# Side-chain replacements in a nanobody directed at a Rieske domain protein

The target was a Rieske domain-containing protein from Chloroflexota, possibly one domain of a longer chain. Its site consisted mostly of loops, with a few strand and helix residues, and mixed aromatic and aliphatic side chains with polar groups.

Target sequence: MPEAPEGYIKVGDMKRLRIKKCVSVSDGSQSIAVFYSDGQLYAFSNLCPHSGYALETGSIKDGLLTCAWHQARFDVADGTCPDGFTDDIDTYDVIRIDDEVWVNPEPR

Starting nanobody (VHH) sequence: QVQLVESGGGLVQPGGSLRLSCVASGFTFSPGLKVIFGWFRQAPGKEREGLSLIEYDDGGKTSYSDSVKGRFTISRDNAKNTVYLQMNSLKPEDTAVYYCVASFLYDDVVSAYWGQGTQVTVSS

A model of the two together, with the target as the first chain:
Amino acid sequence: MPEAPEGYIKVGDMKRLRIKKCVSVSDGSQSIAVFYSDGQLYAFSNLCPHSGYALETGSIKDGLLTCAWHQARFDVADGTCPDGFTDDIDTYDVIRIDDEVWVNPEPR
Amino acid sequence: QVQLVESGGGLVQPGGSLRLSCVASGFTFSPGLKVIFGWFRQAPGKEREGLSLIEYDDGGKTSYSDSVKGRFTISRDNAKNTVYLQMNSLKPEDTAVYYCVASFLYDDVVSAYWGQGTQVTVSS
């Protein structure tokens, strides 16, 4: 089996992500939310900088991740808040190896 | 481990009311822990939708989505570790599975826990 790149942590498998749409993982110092949307995988900080609420409860539509608390929105490509409503969030490299999903805990 | 159990769903006629309950267990409040409870719903074939959130402590600030503001009221009883959603003036489009969610923030690490859901059906 192909091995994950060094330093990556396992998120789960594609079956779980396809059903749940989002799964979060922690490296002990942060929480990372991994979304599956429109055939694509995305990874962001799970902490909304405005509310402190878990972004894994949010939704992705039209290239924007929306926080459930106060509707802060973040560009899925780079984590920037296009409205200037709050701080930008970190994004992370996420990869699929066969049916397994892995994330680099070092932000982009 | 944190567990959330919803109850109070059922069948109701348009214009009717229901009160949902969510009992939380498996956590202890401590200084520096921020807890926010919320209600979400998901109808068949639709994206899940956030409805209302309430802070566990510090004044119990609340938030509502525009789709339910004025009709639904979130409240809590911290002594019972219970969060409520009072749903009034129910419409057929409120038909969905309703989920209780808790978000825990400590030392900049956030975790979310979901209940199993309770079905609400609004039909004549």

Numbering ran sequentially along each chain, without an antibody scheme, and all replacements were in the binder. Structures and binding effects alike were computed, not measured, and may be mistaken.

At the start, Ile36 in the binder's first complementarity-determining region (CDR1) and Leu53 in CDR2 lay against target Tyr53 and Trp69. In CDR3, Ser103 also met target Tyr53, Leu105 and Val110 reached target Leu47, and Ala112 rested on target Glu56. Framework residues Phe40 and Trp114 contacted target Thr57.

## Variant 1: Ile36→Pro, Ser103→Asp, Val110→Thr

Together, Ile36→Pro, Ser103→Asp and Val110→Thr came out far behind the starting design in the prediction. The variant could not be placed reliably, so its contacts were unknown. All three original residues had touched the target, with Val110 set against target Asn46, Leu47 and Ala54. Threonine matches valine in shape but adds a hydroxyl, aspartate adds a charge, and proline constrains the backbone. Any of these could have disturbed the fit, and the starting design remained the running best.

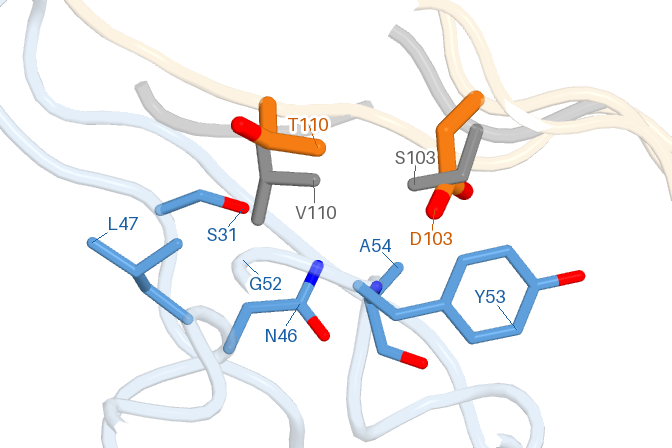
Val110→Thr and Ser103→Asp are overlaid on the earlier pose near target Leu47, Tyr53 and Ala54, with old side chains gray, new ones orange and target residues blue. Only one of the repeated predictions is pictured each time, with dashes for its possible hydrogen bonds; the text goes by what most predictions agree on, which may be fewer bonds.

## Variant 2: Asp107→Gly, Asp108→Pro, Ser111→Lys

The modelled interface improved with Asp107→Gly, Asp108→Pro and Ser111→Lys in CDR3, and this variant became the running best. Asp108 had only grazed target Leu47, whereas Pro108 settled against target Ser29. Lys111 hydrogen-bonded to target Ser24, where the shorter serine had lacked a steady partner, and the binder's Ala112 backbone gained a hydrogen bond to target Glu56. Position 107 made no lasting contact in either form. Lysine's reach and a reshaped loop may both have helped, but their effects were not separated.

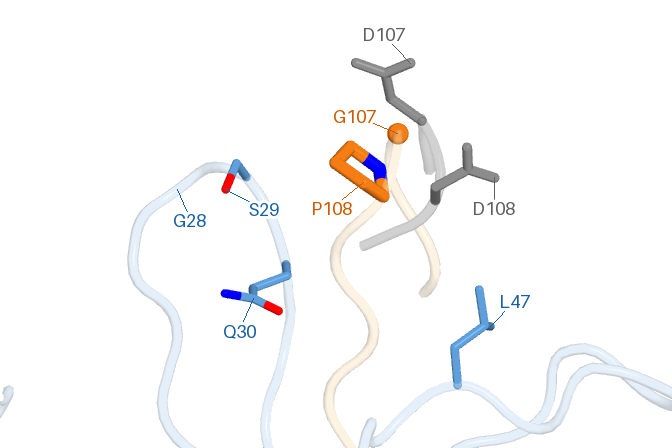
Asp108→Pro and Asp107→Gly are shown with target Gly28, Ser29, Gln30 and Leu47.

## Variant 3: Val109→Tyr, Val110→Met, Lys111→Gln

Combining Val109→Tyr, Val110→Met and Lys111→Gln produced a large predicted loss and was not retained. No dependable binding arrangement emerged. In the running best, Val109 touched target Gln30, Lys111 bonded to target Ser24, and the Val110 backbone bonded to target Ser31 and Asn46. Larger side chains may have pushed this closely fitted stretch of CDR3 out of place.

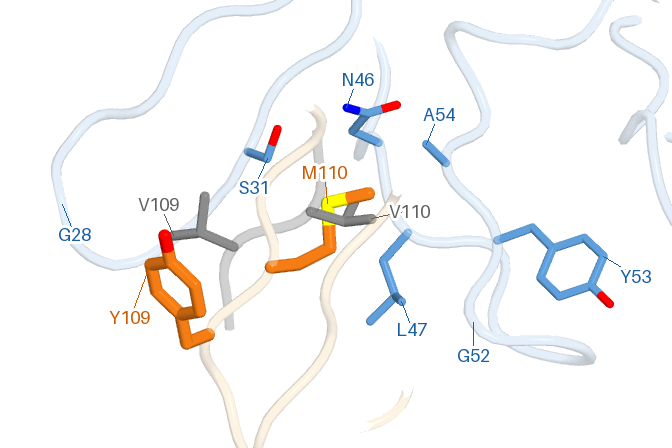
Val110→Met and Val109→Tyr appear with target Gly28, Ser31, Asn46, Leu47 and Ala54.

## Variant 4: Asp57→Gly, Lys111→His

With Asp57→Gly and Lys111→His, the modelled interaction got weaker, leaving the running best unchanged. His111 brushed several target residues, including Ser24 and Glu56, without reproducing lysine's hydrogen bond. Binder Ser63 also stopped resting on target Trp69. Because CDR2 position 57 had no steady contact before or after, the missing bond was the simpler explanation, although glycine could have acted indirectly.

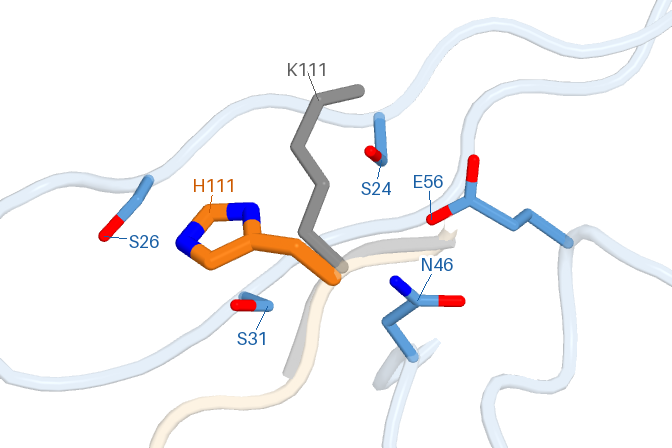
Lys111→His is shown among target Ser24, Ser26, Ser31, Asn46 and Glu56.

## Variant 5: Pro108→Asp, Lys111→Gly

The pair Pro108→Asp and Lys111→Gly fell far behind in the prediction and was discarded. It yielded no trustworthy model of the complex. The side chains that had met target Ser29 and Ser24 were both gone, and losing a proline while adding a glycine may also have loosened CDR3.

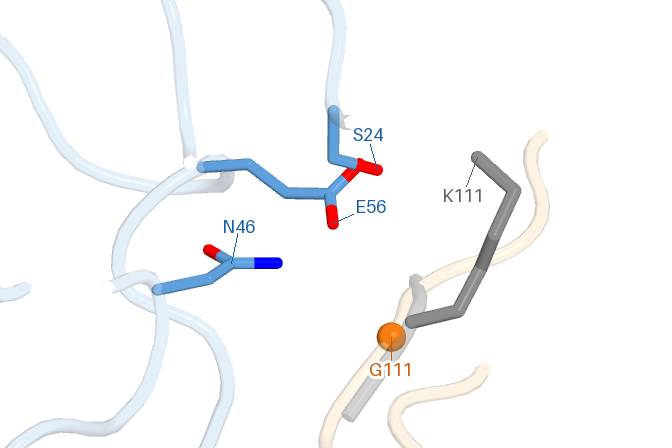
Lys111→Gly appears with target Ser24, Asn46 and Glu56.

## Variant 6: Phe37→Glu, Val109→Ile

A predicted gain followed Phe37→Glu and Val109→Ile, and both entered the running best. Valine had contacted target Gln30, while isoleucine, one carbon larger, covered target Ser29 as well. Neither residue at CDR1 position 37 touched the target consistently. Fuller coverage of the target loop was a plausible cause, though isoleucine was not tested alone.

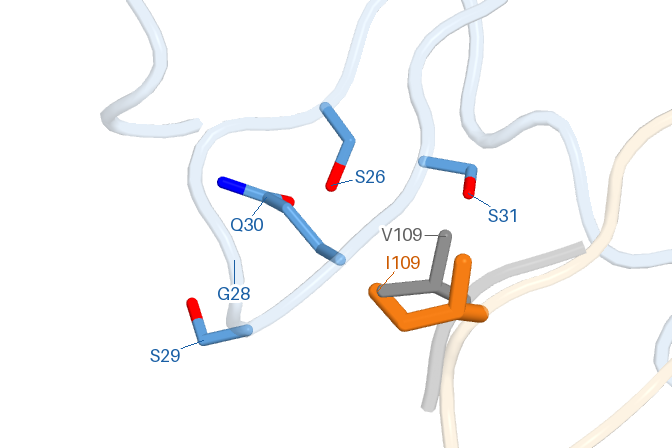
Val109→Ile is shown with target Ser29, Gln30 and Ser31.

## Variant 7: Ile36→Gly, Asp57→Asn, Gly59→Asp

The modelled interface deteriorated with Ile36→Gly, Asp57→Asn and Gly59→Asp, so variant 6 stayed the running best. Glycine kept only a trace of isoleucine's contact with target Tyr53 and Trp69, and neither CDR2 position engaged the target. Binder Val35 gained contact with target Tyr53, including a backbone hydrogen bond, and binder Glu55 bonded to target His70. However, binder Lys34 lost its bond to the target Ser51 backbone, Leu53 left target Tyr53, and Leu105 left target Leu47. The new contacts apparently did not repay those losses.

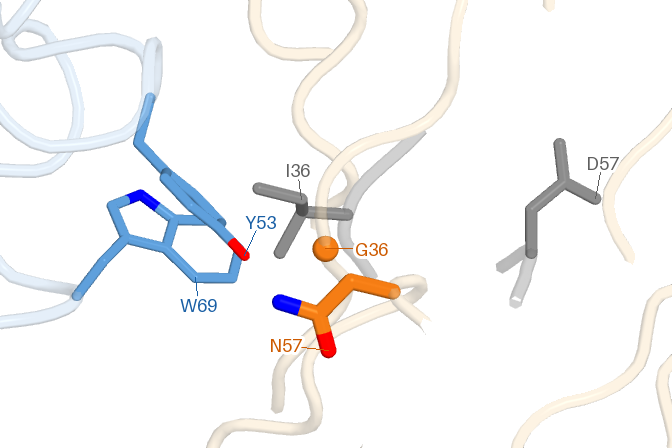
Ile36→Gly and Asp57→Asn appear with target Tyr53 and Trp69.

## Variant 8: Ile36→Gly, Gly59→Asp

Ile36→Gly with Gly59→Asp came out behind in the prediction and was dropped. Gly36 again scarcely reached the aromatic pair, Asp59 found no steady partner, and binder Val35 and Glu55 made the same new contacts. The Lys34 hydrogen bond disappeared, and binder Leu53 and Ser103 both ceased to lie against target Tyr53. A setback therefore did not require the replacement at position 57.

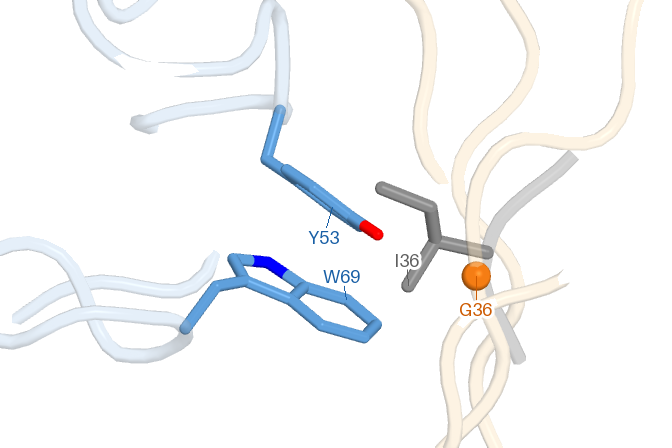
Ile36→Gly is shown with target Tyr53 and Trp69.

## Variant 9: Ile36→Leu, Ser103→Met, Leu105→Gly

After Ile36→Leu, Ser103→Met and Leu105→Gly, the modelled interaction was much weaker, and the running best stood. Leu36 still met target Tyr53 but no longer Trp69. Met103 also met that tyrosine, but lacked serine's hydroxyl and lost the bond to the target Ala54 backbone. Gly105 gave up leucine's contacts with target Leu47 and Gly52. Elsewhere, the binder's Lys34 bond and Pro108 contact were lost, and Lys111 approached target Arg16, another positive charge. The damage was probably cumulative.

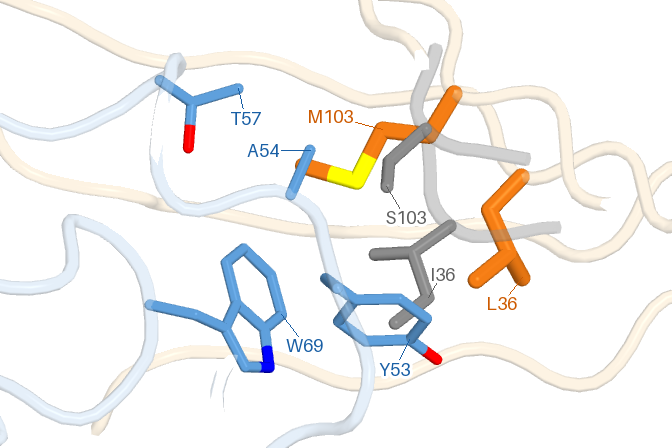
Ser103→Met and Ile36→Leu appear with target Tyr53, Ala54, Thr57 and Trp69.

## Variant 10: Ile36→Gly, Asp57→Asn

Pairing Ile36→Gly with Asp57→Asn gave a predicted loss, and variant 6 was kept. Contact between position 36 and the target's aromatic pair faded, while Asn57 remained unengaged. Binder Val35 and Glu55 gained the contacts seen in variant 7, but Lys34 lost its hydrogen bond and Leu105 came away from target Leu47 and Gly52. As the only replacement common to variants 7, 8 and 10, Gly36 was the likely liability in this background.

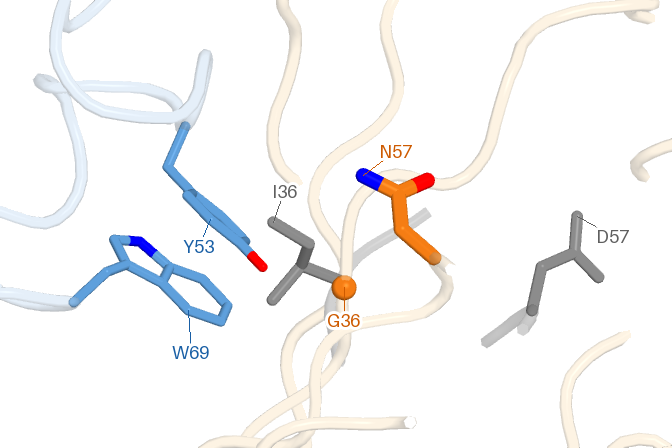
Target Tyr53 and Trp69 are drawn with binder replacements Ile36→Gly and Asp57→Asn.

## Variant 11: Leu53→Trp, Val110→Gln, Ala112→His

Leu53→Trp, Val110→Gln and Ala112→His left the design far behind in the prediction, and none was carried forward. Its position on the target was uncertain. The original side chains had made nonpolar contacts, Leu53 with the target's aromatic pair, Val110 around target Leu47 and Ala112 with target Glu56. Every replacement was larger, so crowding was a reasonable but unconfirmed explanation.

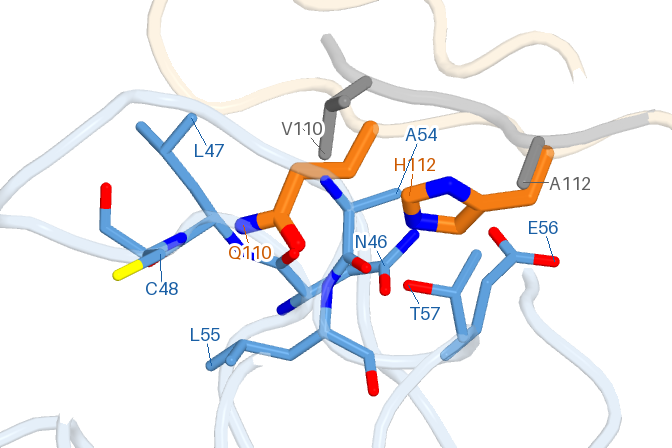
Val110→Gln and Ala112→His are overlaid on the earlier pose with target Asn46, Leu47, Ala54 and Glu56.

## Variant 12: Ile36→Ala, Ile109→Val, Val110→Gly

Under Ile36→Ala, Ile109→Val and Val110→Gly, the modelled interface deteriorated sharply, and the variant was set aside. Ala36 still contacted both target aromatics, and Val109 traded isoleucine's contacts for backbone hydrogen bonding to target Ser31. Gly110, however, lost valine's snug fit and its backbone bonds to target Ser31 and Asn46. Binder Trp114 gained a bond to target Glu56, while binder Lys34, Leu53 and Leu105 each lost an interaction. This suggested that the Val110 side chain both filled space and positioned its own backbone.

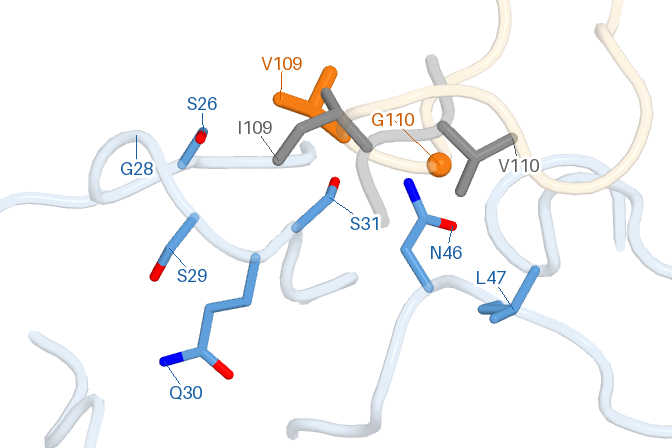
Val110→Gly and Ile109→Val are shown with target Ser29, Gln30, Ser31, Asn46 and Leu47.

## Variant 13: Ile36→Gly, Glu37→Phe, Asp57→Asn

Ile36→Gly, Glu37→Phe and Asp57→Asn together came out ahead in the prediction and formed the new running best. Gly36 only skimmed target Tyr53 and Trp69, Phe37 lightly touched that tryptophan, and Asn57 had no steady partner. Their surroundings changed more: binder Lys34 and Glu55 now lay against target Tyr53, and Ser103 against target Trp69, although binder Leu53 left the tyrosine.

This variant differed from variant 10 only at position 37, so restoring phenylalanine turned a predicted loss into a gain. Its faint direct contact hardly explained that. It may instead have supported a CDR1 shape that let other residues close around the target rings once the side chain at position 36 was gone.

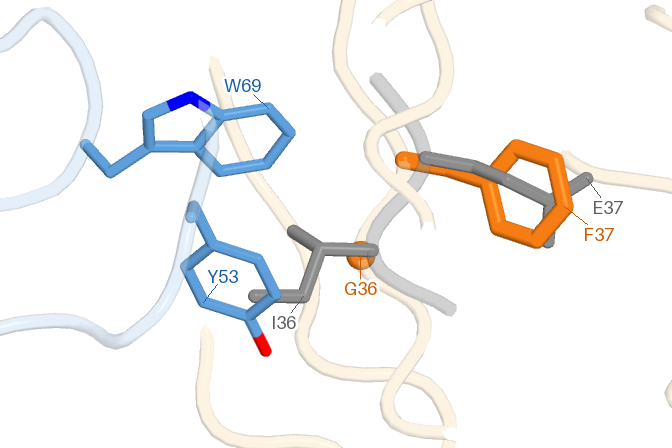
Ile36→Gly and Glu37→Phe appear with target Tyr53 and Trp69.

## Variant 14: Gly38→Glu, Leu53→Val

A large predicted loss accompanied Gly38→Glu and Leu53→Val, so variant 13 remained the running best. In CDR1, Glu38 lay against target Trp69 and hydrogen-bonded to it, where glycine had hardly touched. Val53 preserved leucine's contact with the same ring. Yet binder Ser103 came away from target Trp69, and Leu105 from target Leu47. Accommodating a larger, charged side chain may have cost more than the new bond returned, though the shorter valine could also have contributed.

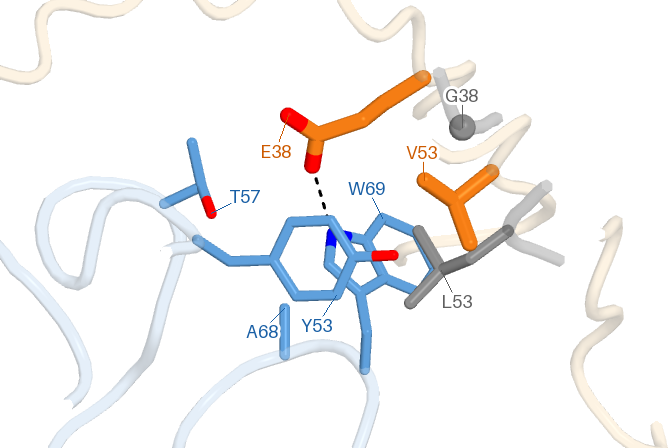
Leu53→Val and Gly38→Glu are shown with target Tyr53, Thr57, Ala68 and Trp69.

## Variant 15: Asn57→Gly, Ala112→Ser

With Asn57→Gly and Ala112→Ser, the design came out far behind in the prediction and was not kept. It had no reliable placement, and the earlier contacts did not readily explain so large an effect. Ala112 had rested on target Glu56 and bonded to it through the backbone, whereas Asn57 had no steady contact. The added hydroxyl might have fitted poorly, or glycine might have loosened CDR2.

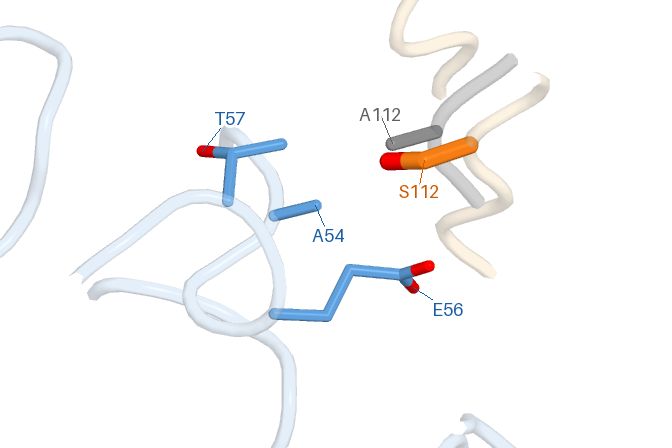
Ala112→Ser appears with target Ala54, Glu56 and Thr57.

## Variant 16: Gly38→Arg, Ser103→Asp, Ala112→Tyr

Gly38→Arg, Ser103→Asp and Ala112→Tyr brought a heavy predicted loss, leaving the running best in place. The complex could not be modelled with confidence. Three small residues had become bulky or charged, including Ser103, which had fitted against both target aromatics while bonding to the target Ala54 backbone. Crowding and buried charge were both possible causes.

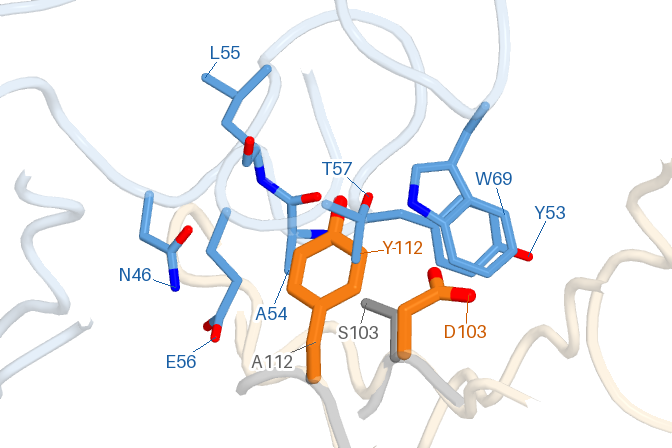
Ala112→Tyr and Ser103→Asp are overlaid on the earlier pose with target Tyr53, Ala54, Glu56 and Trp69.

## Variant 17: Val35→Ile, Pro108→His

The modelled interaction was essentially unchanged by Val35→Ile and Pro108→His, and neither was adopted. Ile35 in CDR1, like valine, only grazed target Tyr53. His108 exchanged proline's contact with target Ser29 for glancing contacts with target Ser29, Gln30, Ser31 and Leu47. Both positions seemed to tolerate these replacements, unless opposing effects cancelled.

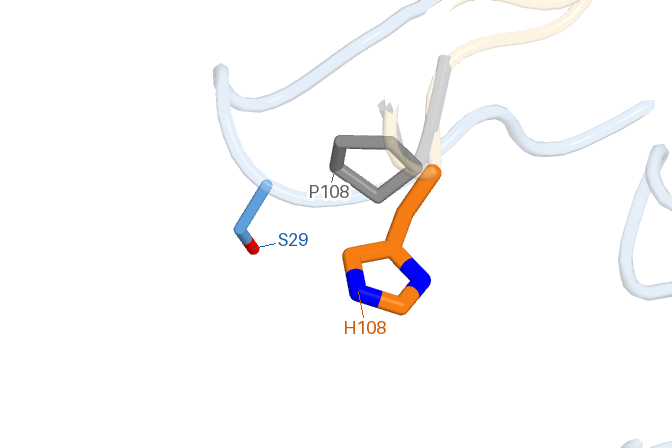
Pro108→His is shown with target Ser29.

## The final design and what the predictions favored

Variant 13 was the overall best, far ahead of the starting design in the prediction and with a confidently modelled interface. It carried Ile36→Gly, Asp57→Asn, Asp107→Gly, Asp108→Pro, Val109→Ile and Ser111→Lys, with position 37 back at its original phenylalanine.

Final sequence: QVQLVESGGGLVQPGGSLRLSCVASGFTFSPGLKVGFGWFRQAPGKEREGLSLIEYNDGGKTSYSDSVKGRFTISRDNAKNTVYLQMNSLKPEDTAVYYCVASFLYGPIVKAYWGQGTQVTVSS

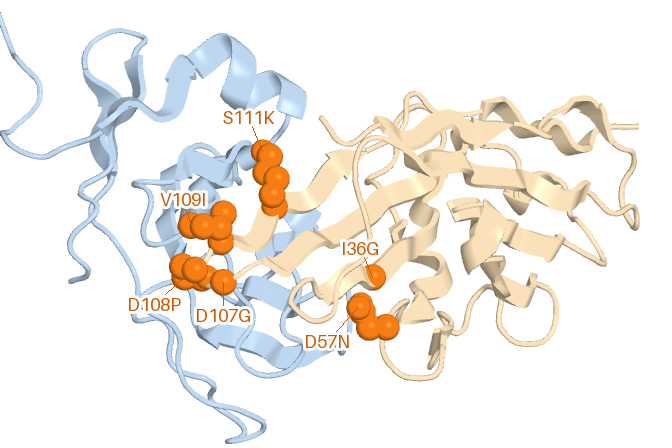
The whole final complex is shown with the target pale blue, the binder pale orange and the side chains that differ from the start as orange spheres.

The predictions favored a closely fitted CDR3 that combined compact side chains with backbone hydrogen bonds. Val110 sat against target Asn46, Leu47, Tyr53 and Ala54 while bonding to target Ser31 and Asn46. Ser103 offered a small hydroxyl-bearing side chain to the target Ala54 backbone, and Ala112 fitted against target Glu56. Every variant that altered one of these three fell far behind, although always with other replacements present. Around them, the favored design had aliphatic Leu105 on target Leu47, Pro108 and Ile109 on the target Ser29 loop, and a long hydrogen-bond donor, Lys111, reaching target Ser24.

At target Tyr53 and Trp69, the predictions favored coverage shared among binder Lys34, Leu53, Glu55 and Ser103. Lys34 and Glu55 also bonded to the target Ser51 backbone and target His70, respectively, while the framework aromatics Phe40 and Trp114 covered target Thr57. Glycine at binder position 36 came out ahead only alongside Phe37. The predictions disfavored pairing Gly36 with Glu37, as well as combinations that added bulk or charge at binder positions 38, 103 or 112, stripped the Leu105 side chain, replaced Lys111, or made Val110 larger, smaller or more polar.